# Substitutions in a nanobody against a SAF domain-containing protein

The target is a SAF domain-containing protein from Amycolatopsis.

Target sequence: MAEVSVFAVYESSTGNVVGAVKAIGTPVPAAEALVGAALPVRLSLKSGEVVTLSLAGRELAVHEADDQPAVFVEPLAYGVTRVPGQPAKPALAKLAKLPAPKFDGAGLLVTVPDKTSEPLAVFALVSEGGDTLPLSGTIKEGNDSVSLPVTVSAGAHAVLTLVAGRAGRLDEVGK

Starting nanobody, numbered sequentially along the chain: QVQLQESGGGLVQPGGSLRLSCAASGTSDPLVSMGWYRQAPGKERELVASIRHNYFIEYAESVEGRFTISRDNVKNTLYLQMNSLKPEDTAMYYCRDILTGSWGQGTQVTVSS

All structures and outcomes below are predictions from a structural model, plausible but not verified by measurement.

## Round 1

D29->R, in CDR1, is strongly disfavored by the calculation. The aspartate forms a salt bridge with target K140, whereas the arginine variant has no reliable docked position. Placing one positive charge beside another is the likely cause. The starting design remains the parent sequence.

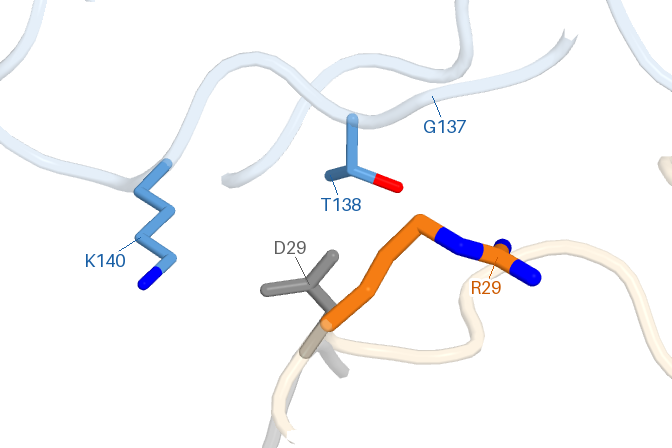
D29->R near target T138 and K140, with the old side chain gray, the new one orange and target residues blue. In every panel, a dashed line is a polar contact in that particular model; some don't hold up in repeat predictions, and the text doesn't count them.

## Round 2

D29->W/Y55->Q is predicted to bind far worse and is discarded. The model cannot place this variant with confidence. Tryptophan cannot form the salt bridge to target K140, while Y55, in CDR2, only grazes the target to begin with. Suspicion therefore falls on position 29, although neither substitution is tested alone.

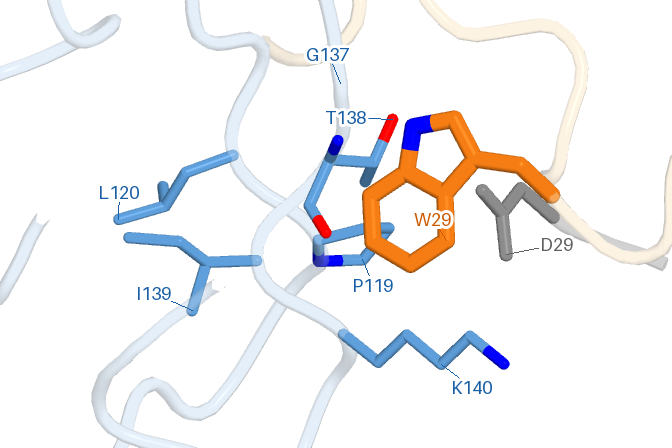
D29->W, laid onto the earlier design's pose, near target P119, T138 and K140.

## Round 3

L99->I, in CDR3, is predicted to impair binding severely. Leucine rests against target S13, A121 and S136, and its backbone hydrogen-bonds to target R58. With isoleucine, no convincing complex emerges. The two are equal in size, so the site probably objects to branching next to the backbone. L99 stays.

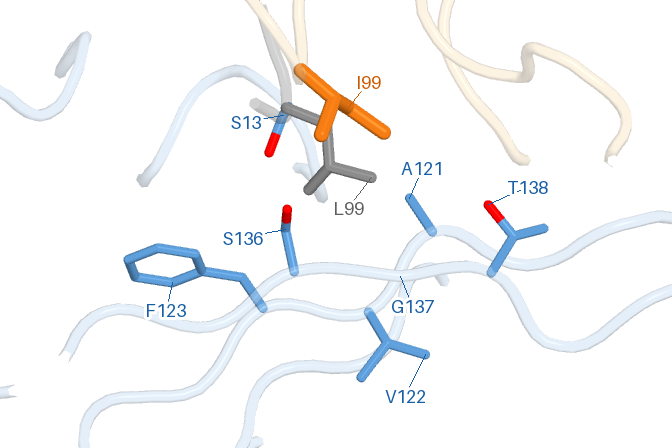
L99->I among target S13, A121, F123 and S136.

## Round 4

F56->L, in CDR2, is predicted to improve binding and enters the parent sequence. Phenylalanine lies against target V80 and P90; leucine meets target T81, R82 and P90. The smaller, more flexible side chain may fit this strand better. Elsewhere, binder H53 loses its contacts with target T14, and binder I98 its backbone hydrogen bond to target R58.

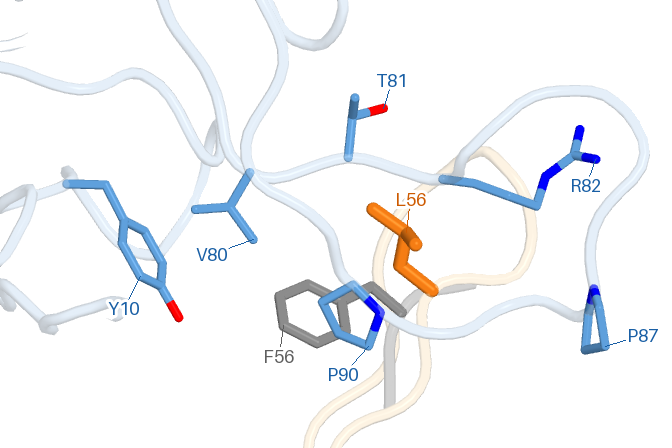
F56->L beside target V80, T81, R82 and P90.

## Round 5

H53->F/I57->E, both in CDR2, is favored by the calculation, and the pair is carried forward. Histidine hydrogen-bonds to target E118 and touches A164, whereas phenylalanine nestles among target Y10, S13, T14, G15 and V80. Binder R52 also gains a hydrogen bond to target Y10, though binder L56 slips from target T81 and R82. Position 57 makes no stable contact before or after, so packing by the nonpolar ring is a plausible but unproven explanation.

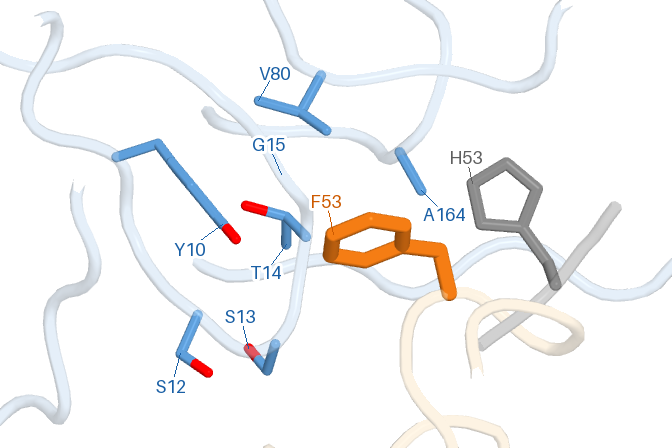
H53->F with target Y10, S13, T14, G15 and V80.

## Round 6

R52->S, in CDR2, is predicted to diminish binding sharply. Arginine both packs against and hydrogen-bonds to target Y10 and S12. Serine, apparently too short to reach them, keeps no lasting contact, and the neighboring F53 and N54 also lose some packing. The parent sequence retains R52.

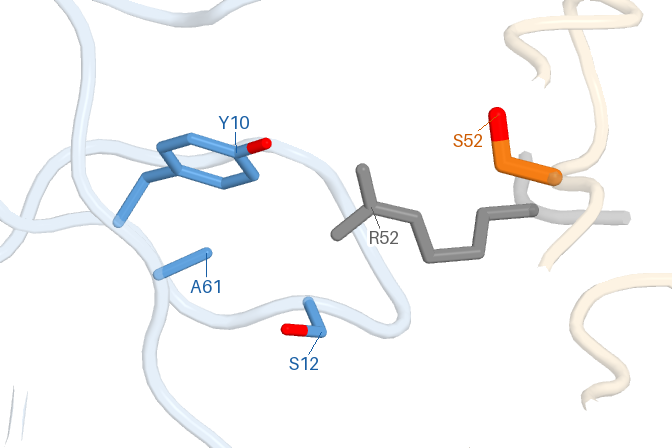
R52->S near target Y10 and S12.

## Round 7

Y55->D/G101->E is predicted to bind better and becomes the parent sequence. Tyrosine lies along target T81 and R82, hydrogen-bonding to their backbone; aspartate instead bonds to R82 through its own backbone. In CDR3, glutamate adds packing and a salt bridge with target R58, where glycine has no stable contact. The nanobody also shifts, bringing its F53 against target E118 and L120. Both new acids sit near target arginines, which suggests charge complementarity, but their contributions cannot be separated.

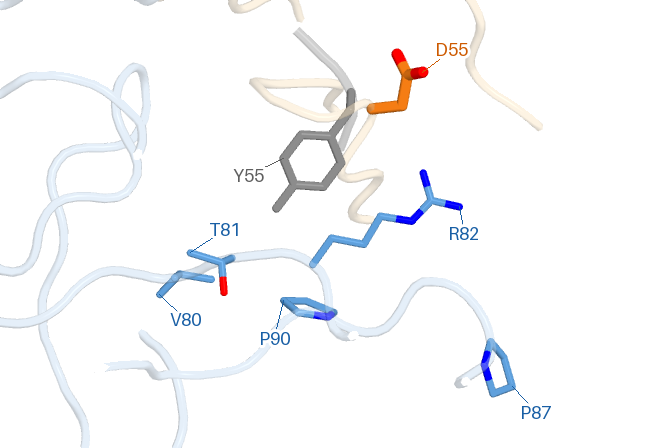
Y55->D beside target T81, R82 and P87.

## Round 8

S28->D/P30->V, in CDR1, leaves predicted binding about the same and is not adopted. Serine only brushes target K140, and aspartate makes no steady contact despite its complementary charge. Valine takes over proline's packing against target P119, while binder V32 loses contact with target A121.

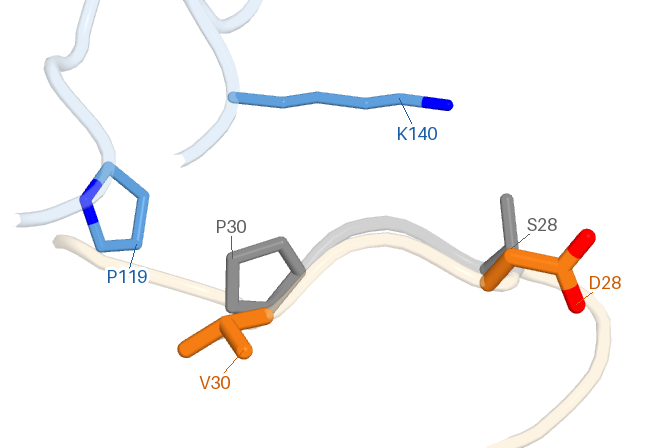
S28->D/P30->V near target P119 and K140.

## Round 9

The calculation strongly disfavors R96->Y, in CDR3. Arginine forms a salt bridge with target E59, which neutral tyrosine cannot reproduce, and the variant's placement becomes uncertain. This charge pair appears to anchor the loop, and R96 is retained.

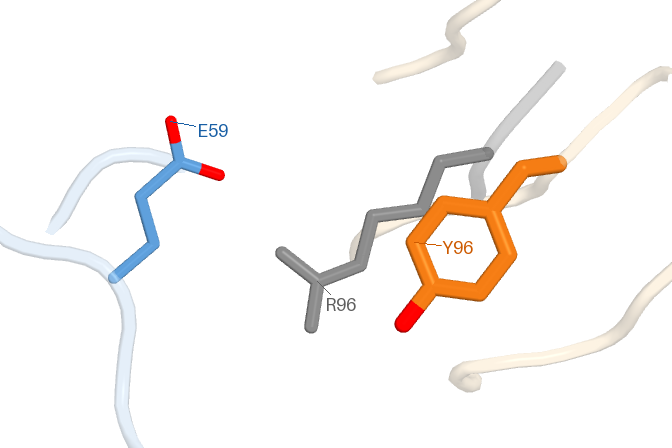
R96->Y with target E59.

## Round 10

P30->V/N54->G makes little difference to predicted binding, so the parent sequence stands. Valine again contacts target P119. N54 uses its backbone to hydrogen-bond with target R82 and E118, residues that glycine merely skims. New contacts, from binder R52 to the backbone of target V80 and from binder L56 to target K89, may offset the losses.

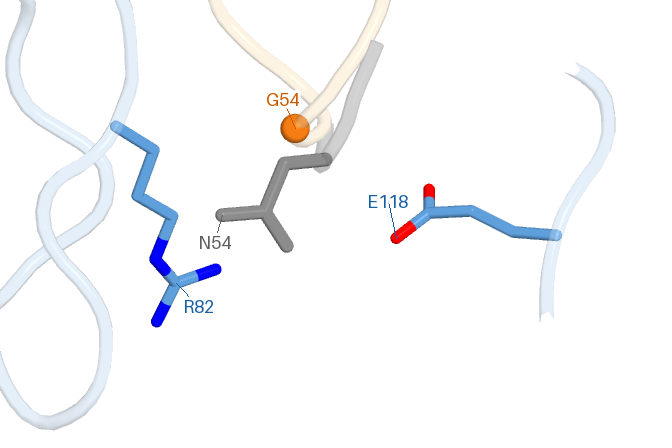
N54->G near target R82 and E118.

## Round 11

R52->M/D55->E is predicted to impair binding and is dropped. Arginine hydrogen-bonds to the backbone of target S12 and leans on S13; methionine, long but without a hydrogen-bond donor, hardly engages that loop. Glutamate loses the backbone hydrogen bond that D55 makes to target R82. Either loss could account for the result.

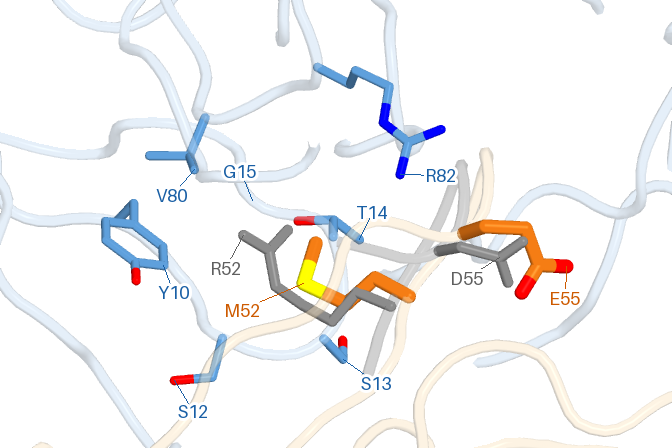
R52->M/D55->E with target S12, S13, T14, G15 and R82.

## Round 12

With P30->H/L99->W, the nanobody is predicted to bind much worse, and neither substitution is kept. Proline sits against target P119 and leucine against target S13, A121 and S136, but the variant finds no dependable orientation. Tryptophan may overfill a site that already rejects isoleucine, although histidine could also contribute.

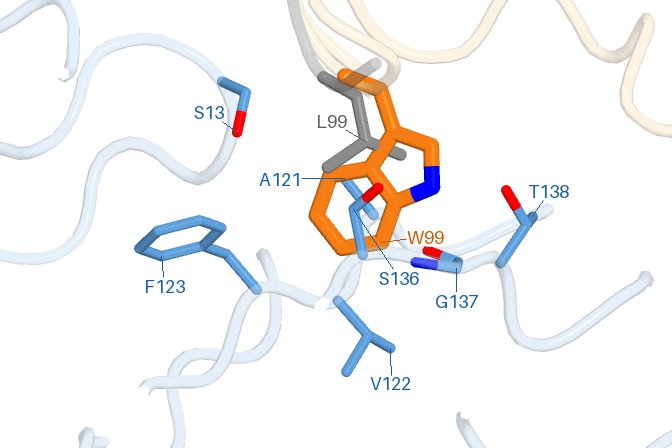
L99->W, laid onto the earlier design's pose, among target S13, A121, F123 and S136.

## Round 13

N54->Q/R96->N is predicted to diminish binding greatly and is set aside. Glutamine keeps the backbone hydrogen bonds to target R82 and E118 and adds contacts with T81 and R82. Asparagine, however, loses the salt bridge to target E59, and binder V32 and E101 lose some packing. Read with round 9, this points to the missing arginine as the probable cause.

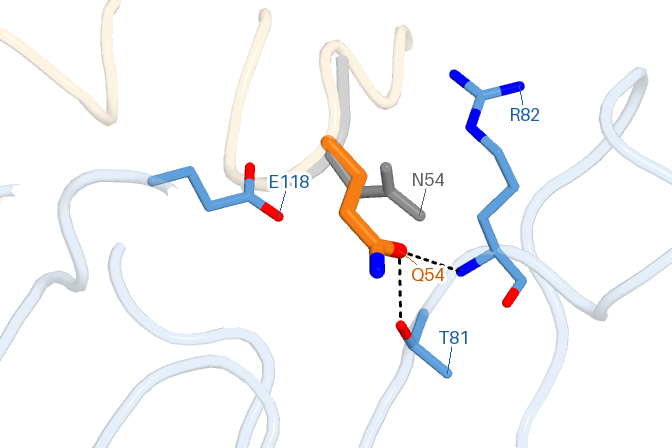
N54->Q beside target T81, R82 and E118.

## Round 14

The calculation is essentially indifferent to R52->K, and the parent sequence keeps arginine. Lysine preserves the hydrogen bond to the backbone of target S12 and also bonds to its side chain. Considered alongside serine and methionine, this suggests that position 52 needs both reach and a positively charged hydrogen-bond donor.

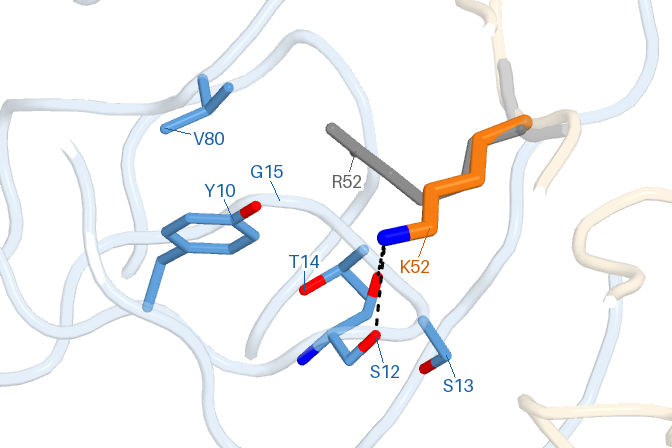
R52->K near target Y10, S12 and S13.

## Round 15

S33->R/F53->V is heavily disfavored by the calculation and is rejected. In CDR1, S33 fits against target S13 and hydrogen-bonds to its backbone, while binder F53 covers target E118, L120, A164 and G165. The variant yields no trustworthy complex. Arginine may crowd the first site, or valine may underfill the second.

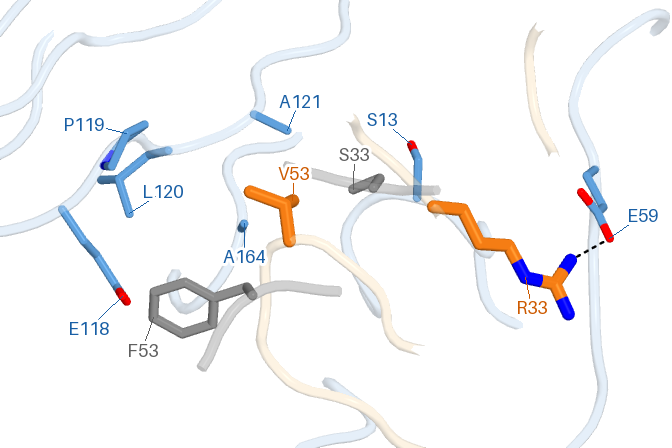
S33->R/F53->V with target S13, E118, L120 and A164.

## What the target wants from a binder

The best design is the parent sequence established in round 7. It carries H53->F/Y55->D/F56->L/I57->E/G101->E and is predicted to bind far better than the starting nanobody, with a confidently modelled interface.

Final sequence: QVQLQESGGGLVQPGGSLRLSCAASGTSDPLVSMGWYRQAPGKERELVASIRFNDLEEYAESVEGRFTISRDNVKNTLYLQMNSLKPEDTAMYYCRDILTESWGQGTQVTVSS

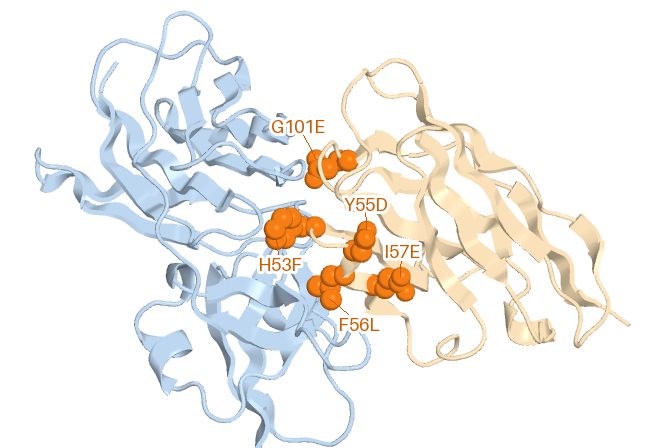
The final complex, with the target pale blue, the binder pale orange and side chains that differ from the start as orange spheres.

The predictions favor matched charges: binder D29 opposite target K140, and binder R96 opposite target E59, which framework residue Y37 also contacts. Binder E101 against target R58 fits this pattern, though it is tested only together with D55. Position 52 does best with arginine or lysine reaching target S12.

For packing, the calculation favors leucine at 99 against target S13, A121 and S136, and leucine over phenylalanine at 56 against target V80 to R82 and P90. Paired substitutions suggest, less firmly, a nonpolar aromatic ring at 53 and a small polar residue at 33. Binder positions 28, 30 and 54 tolerate some change without predicted gain.

The predictions argue against removing the charges at 29 or 96, placing a short or neutral residue at 52, and reshaping the leucine at 99, even to its isomer.